# Mutating a nanobody against Wag31

The target is the cell wall synthesis protein Wag31 from Pseudonocardiaceae.

Target sequence: MPVTAFEARTRQFDRAPIGARGYHEPAVDAFLERVAATLDGDDDLSVSDVHNVAFAKAPLSKRGYDPAAVDAFLRDVEGTLAGLSQSSGYYIAPALEHTHNRKPLWRRR

Starting nanobody, numbered sequentially rather than by an antibody scheme: EVQLVESGGGLVQPGGSLRLSCAASGFTFSDFTMSWVRQAPGKGLEWIGEIGTNGITLYNPSLKSLVTISRDNSKNTLYLQMNSLRAEDTATYYCTADDPYSDGSDEGYDYWGQGTTVTVSS

Computed backbone of the complex, before any changes:
């Protein structure tokens, strides 16, 4: 299901569970505005940019957005951008079940 | 020992421009998302924006047209360019970093500089 610019600007996320740390809300909001602008043709985020974005964790007192909810939405964003790329004659598959933690698991060394 | 040291603050006239620097040491700079925050006198902390390891910048929408964040990984330095400065931009400006190897800092920004003060006054 393609993501629209309106969806990216208005999407609400559950907060992380109490005692857990979610993603820094202002950073997520700013990124989704760039997503919306990209879908409107006013910005140039790539599939790779969405795949690799990482967010700071919110302070414990703020809880932040639930990482699973944000990650799921960003997978839909990757699919939407990848679908647009297919019109150019090649395909870049979105990563499924990818997380946007501060450091992806393969970079924890 | 992680250190973040801001510099470049001072007195500047309204309409002017200023570039702040943040020298980083004690960690692998290229692995960290780096941020700028500021605090005006008597006010709370305001997030200015951040720059990721891939160079993607995110900005506070109220400041987006006035600021540019950049980084130079070869010099371990984060920059904040500010233009068209106004009296309300008077604040202490802090460089921050989150540790990508930590699963659970309770405070959010793991590392903070001491701040550099910018005063916008005629």
């Amino acid at each position: 299901m393609p993501v629209t610019a309106f969806e990216a600007r208005t999407r609400q996320f559950d907060r992380a569970p109490i005692g857990a740390r979610g993603y820094h809300e202002p950073a997520v909001d700013a990124f989704l505005e760039r997503v919306a602008a990209t879908l409107d043709g006013d910005d140039d985020l790539s599939v790779s940019d969405v795949h690799n974005v990482a967010f700071a964790k919110a302070p414990l007192s703020k809880r932040g957005y639930d990482p699973a909810a944000v990650d799921a939405f960003l997978r839909d964003v990757e699919g939407t951008l990848a679908g647009l790329s297919q019109s150019s004659g090649y395909y870049i598959a979105p990563a499924l079940e990818h997380t946007h933690n501060r450091k992806p698991l393969w970079r924890r060394r | 020992e992680v250190q973040l040291v801001e510099s470049g603050g001072g007195l500047v006239q309204p309409g002017g421009s200023l570039r702040l620097s943040c020298a980083a040491s004690g960690f692998t700079f290229s692995d960290f998302t780096m941020s700028w925050v500021r605090q005006a006198p008597g006010k709370g902390l305001e997030w200015i924006g951040e720059i990721g390891t891939n160079g993607i910048t995110l900005y506070n929408p109220s400041l987006k047209s006035l600021v540019t964040i950049s980084r130079d990984n070869s010099k371990n330095t984060l920059y904040l360019q500010m233009n068209s400065l106004r009296a309300e931009d008077t604040a202490t400006y802090y460089c921050t970093a989150d540790d990508p190897y930590s699963d659970g800092s309770d405070e959010g920004y793991d590392y903070w500089g001491q701040g550099t003060t910018v005063t916008v006054s005629s």

All structures and binding outcomes here were computed, not measured.

## 1. Mutant I56W/P100Y

In the starting binder, Ile56 in CDR2 rested against target Asp49, and Pro100 in CDR3 against target Lys103. With both replaced by aromatics, predicted affinity fell sharply. The mutant could not be placed reliably on the target, perhaps because one or both rings were too bulky.

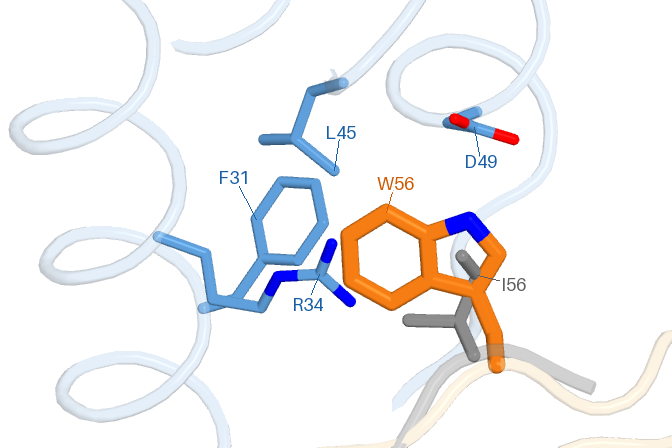
I56W beside target Phe31, Arg34, Leu45 and Asp49, with the old side chain gray, the new one orange and target residues blue. Throughout, dashed lines are the polar contacts of just the one model drawn; some don't hold up in repeat predictions, and the text doesn't count them.

## 2. Mutant L58F/Y101N

Leu58 in CDR2 lay against Ala27, Ala30 and Phe31 of a target helix, while Tyr101 in CDR3 touched target Lys103. Mutating them was predicted to be strongly deleterious. No dependable binding mode emerged, leaving the cause uncertain, though phenylalanine may have crowded the helix.

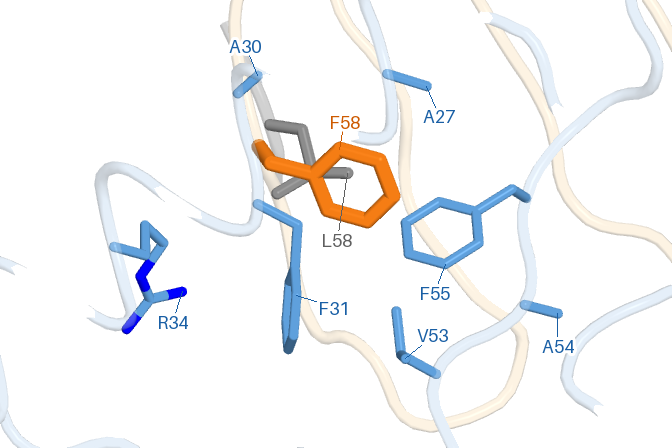
L58F among target residues including Ala27, Ala30, Phe31 and Phe55.

## 3. Mutant I56L/D103E

Binder Ile56 contacted target Asp49, whereas Asp103 in CDR3 had no stable partner. Predicted affinity rose, and this mutant became the parent sequence. Leu56 now met target Phe31, binder Tyr101 gained target Arg107, and Glu103 remained unengaged. Leucine's different branching plausibly suited the aromatic ring, although neither mutation was tested alone.

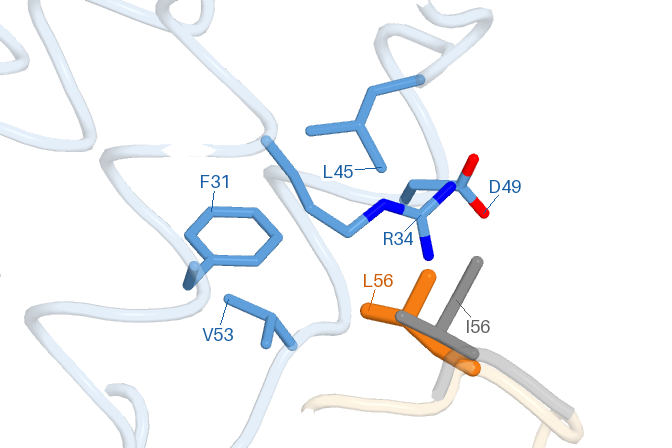
I56L near target Phe31, Arg34, Leu45, Asp49 and Val53.

## 4. Mutant Y101R/E107D

In the parent's CDR3, Tyr101 leaned on target Trp106 and Arg107, and Glu107 made no lasting contact. The pair was predicted to be beneficial and was carried forward. The binder shifted: Arg101 lay against target Arg102, Asp107 grazed target Pro59, and Glu103 formed a salt bridge with target Lys57. That charge pairing may explain more than the meeting of two positive arginines does.

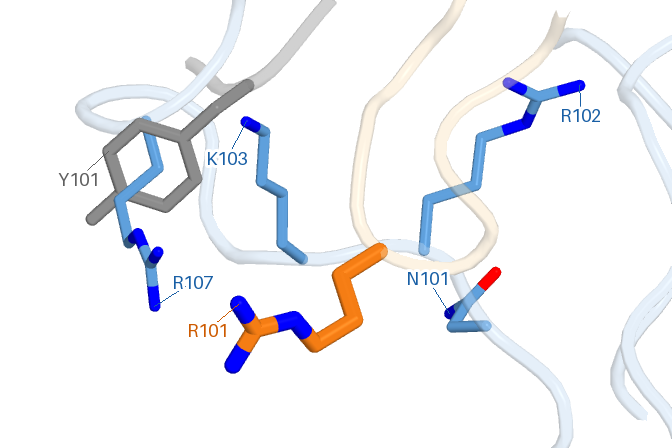
Y101R near target Asn101, Arg102, Lys103 and Arg107, with the old binder overlaid on the new pose.

## 5. Mutant L58I/G104Y

Binder Leu58 sat against target Ala30, Phe31 and Arg34, and Gly104 in CDR3 brushed target Arg21. Predicted affinity dropped steeply. Ile58 reached target Ala27 and Phe55, and Tyr104 made a backbone hydrogen bond with target Arg21. However, the binder moved, losing the Glu103 salt bridge and its links from Arg101 to target Arg102 and Asp106 to target Leu60. These losses probably outweighed the gains.

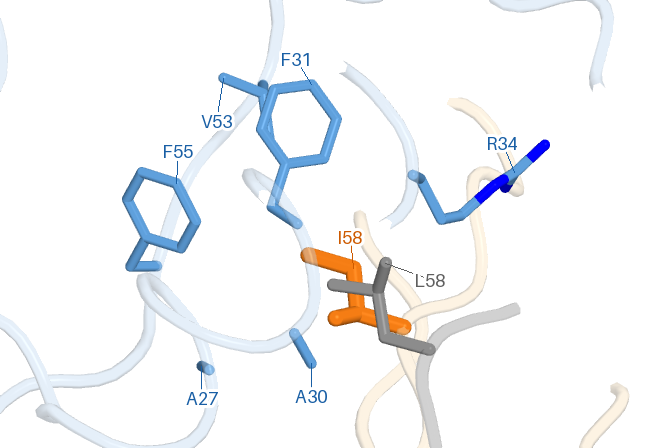
L58I beside target residues including Ala27, Ala30, Phe31 and Phe55.

## 6. Mutant L58I/D106E

The same mutation of helix-facing Leu58 was paired with one at CDR3 Asp106, whose backbone hydrogen-bonded to target Leu60. This too was predicted to be highly deleterious. In a shifted pose, Glu106 only skimmed target Arg21, and the binder's Arg101 and Glu103 contacts disappeared again. Isoleucine, which branches close to the backbone, was a suspect common to both mutants.

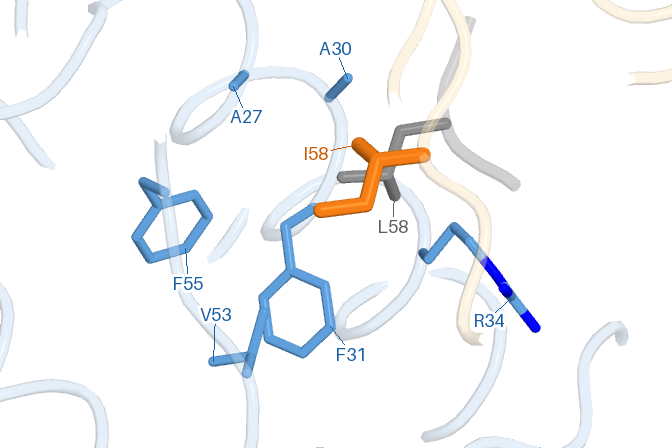
L58I with nearby target residues, including Phe31, Arg34 and Val53.

## 7. Mutant L58M/D98T

Binder Leu58 covered the target helix, and Asp98 in CDR3 touched target Ala56. A large fall in predicted affinity followed their replacement. Met58 found target Ala27, Phe31 and Phe55, but the pose changed, Thr98 had no steady partner, and binder Tyr109 left target Ala56. Hydrophobic contact at 58 apparently was not enough to keep CDR3 seated.

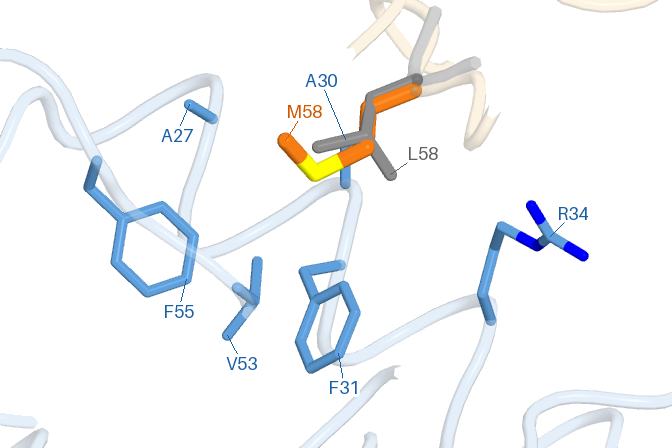
L58M amid target residues including Ala27, Phe31 and Phe55.

## 8. Mutant P100D/D110E

Within CDR3, Pro100 lightly touched target Ala54 and the stretch from Asn101 to Lys103, while Asp110 had no regular contact. Predicted affinity fell. Asp100 only grazed target Arg102 and Lys103, Glu110 stayed free, and the Glu103 salt bridge broke. Removing proline's rigid ring may have loosened the loop.

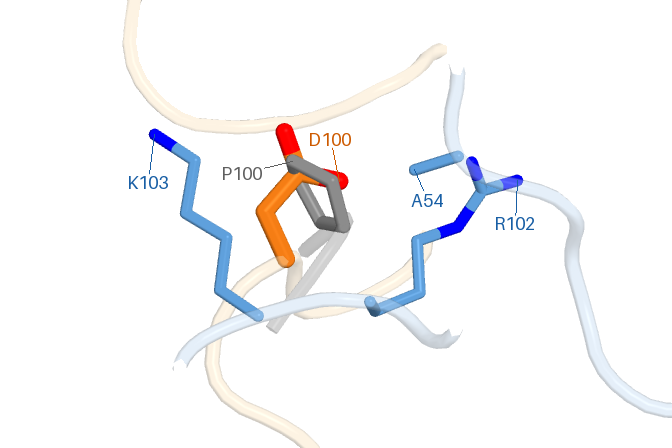
P100D near target Ala54, Arg102 and Lys103.

## 9. Mutant R101S/S102D

Binder Arg101 rested on target Arg102, and its CDR3 neighbour Ser102 brushed target Arg102 and Arg108. The mutations were predicted to be deleterious. The binder repositioned, with Ser101 just reaching target Trp106 and Asp102 just reaching target Lys57. A new hydrogen bond from binder Asn54 to target Asp49 seemingly could not offset the lost packing.

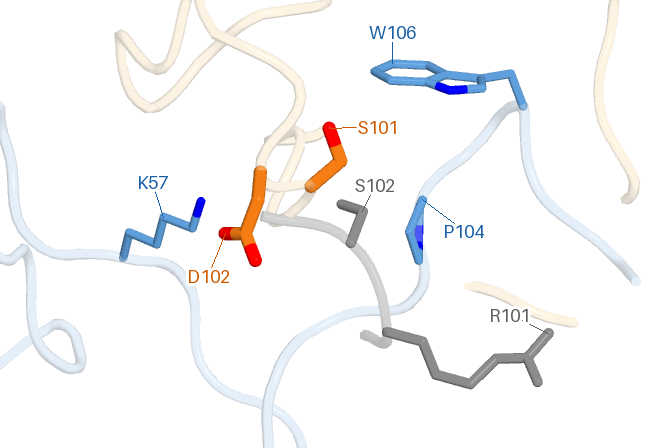
R101S/S102D near target Lys57, Pro104 and Trp106, with the old binder overlaid on the new pose.

## 10. Mutant L56W/G104D

Binder Leu56 lay against target Phe31, and Gly104 was in marginal contact with target Arg21. Predicted affinity plunged, and no reliable complex was obtained. Both mutants carrying Trp56 behaved this way, suggesting that its double ring was too large, although each had a second mutation.

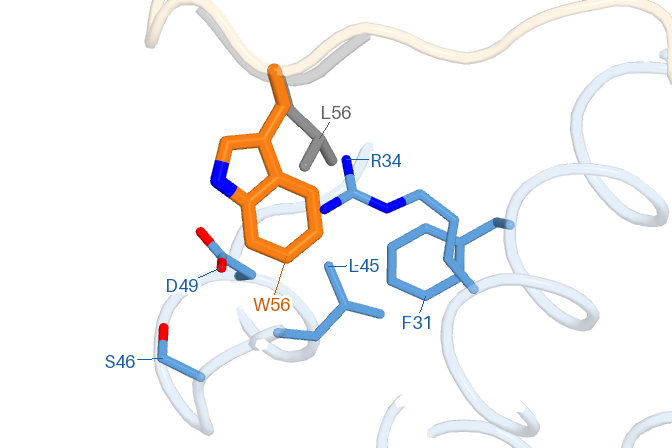
L56W overlaid on the earlier pose, near target Phe31, Arg34, Leu45, Ser46 and Asp49.

## 11. Mutant T57N/S102R

Thr57 in CDR2 hydrogen-bonded through its backbone to target Arg34, while Ser102 skimmed target Arg102 and Arg108. The combination was predicted to be strongly deleterious. Asn57 kept the bond, but the new arginine scarcely met target Lys103, and binder Arg101 and Tyr109 lost packing contacts. This basic target segment may have repelled the added positive charge.

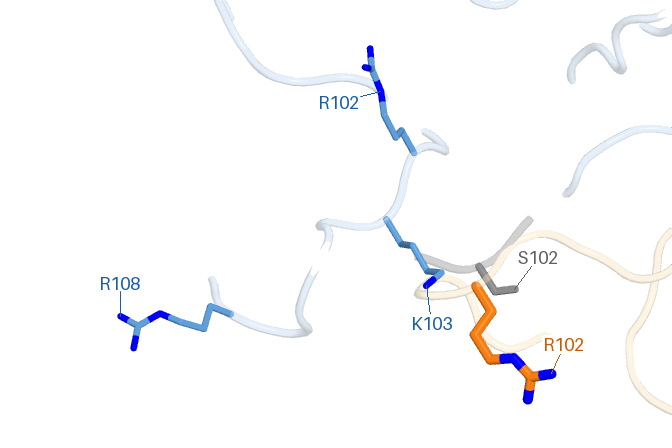
S102R beside target Arg102, Lys103 and Arg108.

## 12. Mutant D98Q/S102W

Binder Asp98 contacted target Ala56, and Ser102 lay at the edge of target Arg102 and Arg108. Predicted affinity declined. Gln98 retained Ala56 and Trp102 reached target Leu105, while binder Leu58 lost target Arg34. These contacts do not clearly explain the result.

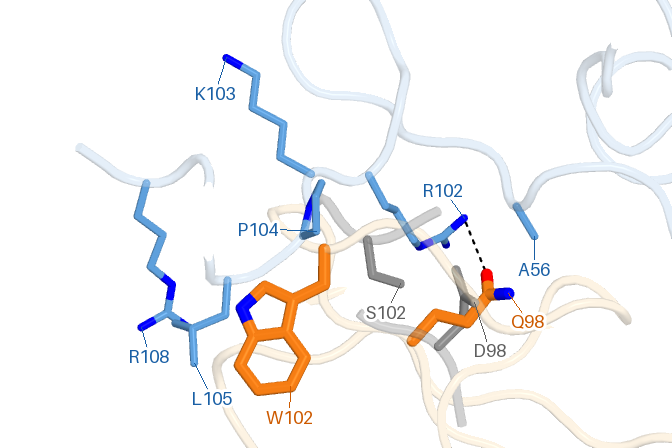
D98Q/S102W with target residues including Ala56, Arg102 and Leu105.

## 13. Mutant T33V/E103D

Thr33 in CDR1 had no stable contact, whereas Glu103 held the salt bridge to target Lys57. Predicted affinity rose, making this the parent sequence, with position 103 back to aspartate. In a shifted pose, Val33 packed against target Ala54 and Ala56, and binder Leu58 reached target Phe55. Binder Asp98 took over the Lys57 salt bridge, supported by a backbone hydrogen bond from Asp99. Exchanging threonine's hydroxyl for a methyl probably suited the alanines, though the shorter acid may also have helped.

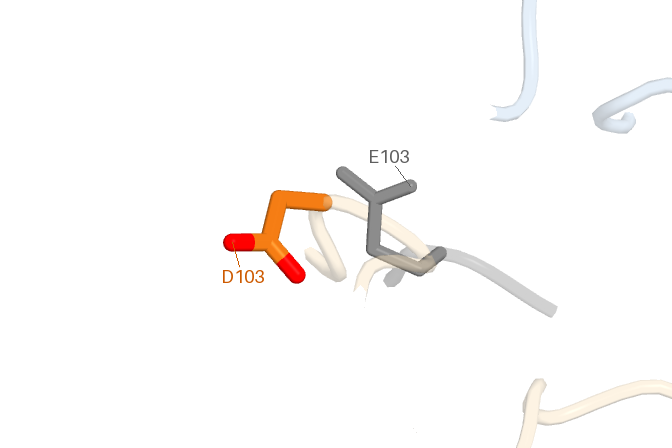
E103D with the old binder overlaid on the new pose and no target residue near enough to draw.

## 14. Mutant T57P/Y59F

In CDR2, the Thr57 backbone bonded to target Arg34, and Tyr59 grazed target Ala30. This pair was predicted to be deleterious. Both local contacts survived, yet binder Asp98 and Asp99 lost their salt bridge and hydrogen bond to target Lys57. A change in CDR2 thus appeared to unsettle CDR3.

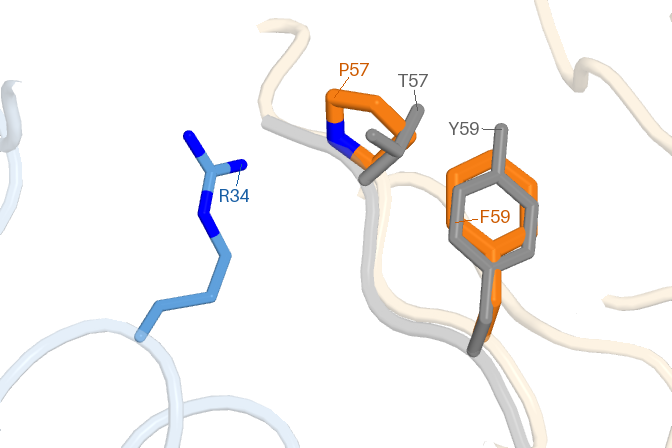
T57P/Y59F beside target Arg34.

## 15. Mutant Y109W/D110W

In the current parent's CDR3, Tyr109 brushed target Arg21 and Asp110 formed a salt bridge with it. The double mutation was predicted to be neutral, and the parent sequence was kept. Trp109 covered target Pro59 and Leu60, while Trp110 met target His24, Ala56 and Pro59 and hydrogen-bonded to the Lys57 backbone. Losing the salt bridges to Arg21 and Lys57 probably cancelled these gains.

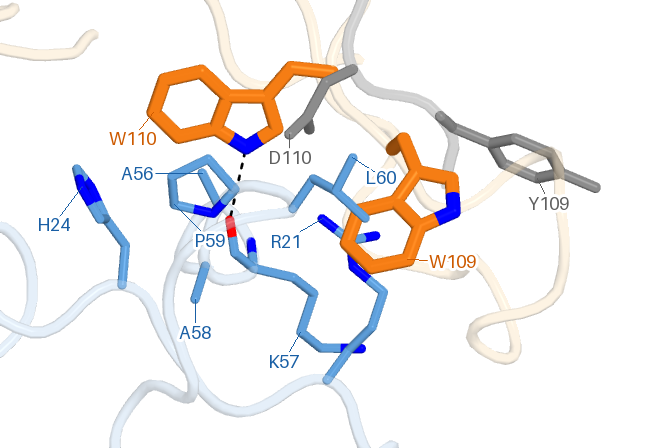
Y109W/D110W near target residues including Arg21, His24, Lys57 and Pro59, with the old binder overlaid on the new pose.

## 16. Mutant V33T/G104S

Binder Val33 sat against target Ala54 and Ala56, and Gly104 faintly touched target Arg21 and Lys57. Predicted affinity fell. Thr33 hardly reached the alanines, while Ser104 kept glycine's faint contacts. This supported a preference for valine at 33, although a cost from replacing glycine could not be excluded.

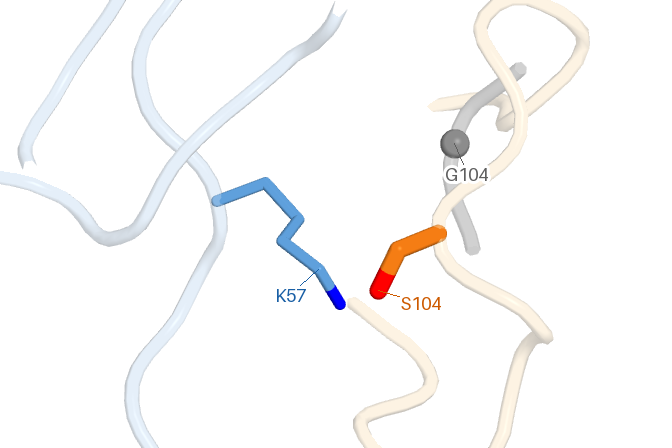
G104S near target Lys57, with the old binder overlaid on the new pose.

## 17. Mutant T57W/P100D

Binder Thr57 made its backbone bond to target Arg34, and Pro100 rested on target Ala54. The mutations were predicted to be severely deleterious. Trp57 lay against Arg34 without that bond, while Asp100 kept Ala54 and gained a salt bridge to target Arg102. The lost bond, the lost proline rigidity or both may have outweighed the new charge pair.

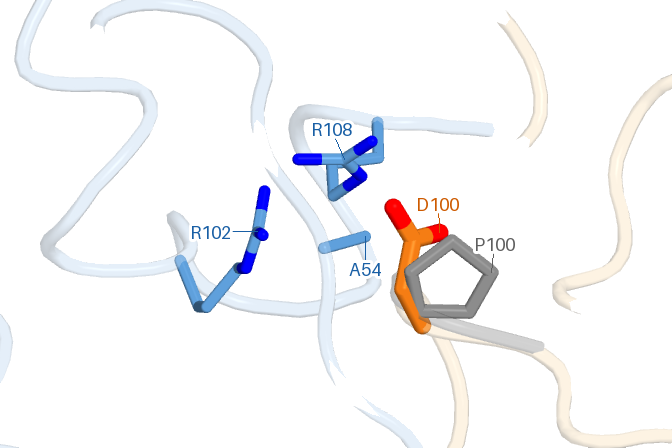
P100D near target Ala54, Arg102 and Arg108, with the old binder overlaid on the new pose.

## What the predictions favor

The best design was mutant 13, carrying T33V/I56L/Y101R/E107D, with predicted affinity far above that of the starting nanobody.

Final sequence: EVQLVESGGGLVQPGGSLRLSCAASGFTFSDFVMSWVRQAPGKGLEWIGEIGTNGLTLYNPSLKSLVTISRDNSKNTLYLQMNSLRAEDTATYYCTADDPRSDGSDDGYDYWGQGTTVTVSS

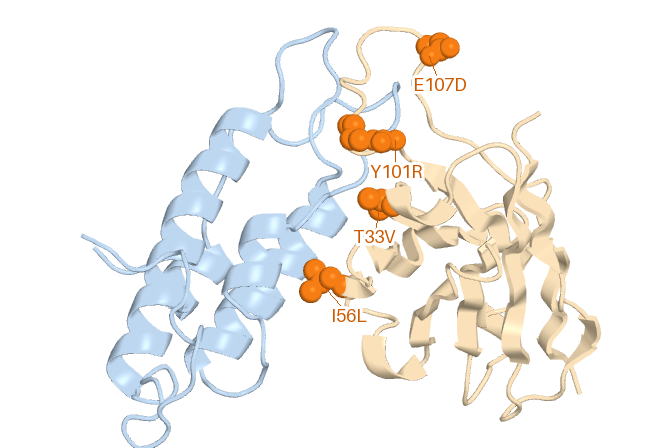
The final complex, with the target pale blue, the binder pale orange and side chains that differ from the start as orange spheres.

The predictions favor moderately sized hydrophobic side chains around target Phe31. Binder Leu56 touched that ring and target Asp49, while Leu58 spanned target Ala27, Ala30, Phe31 and Phe55. Alongside them, framework Trp47 covered target His24, Pro26 and Ala27, and the Thr57 backbone held target Arg34.

At the target's Ala54 to Lys57 loop, they favor compact nonpolar residues against the alanines, as with binder Val33 and Pro100, and an acid for the lysine. Binder Asp98 supplied that charge, aided by the Asp99 and Ser102 backbones, while Asp110 paired with target Arg21.

The predictions argue against tryptophan at binder position 56 and against the tested replacements of Thr57, Leu58, Asp98, Pro100 and Ser102, although paired mutations leave individual blame uncertain. Overall, they favor modest changes that improve packing while keeping an acidic partner for target Lys57.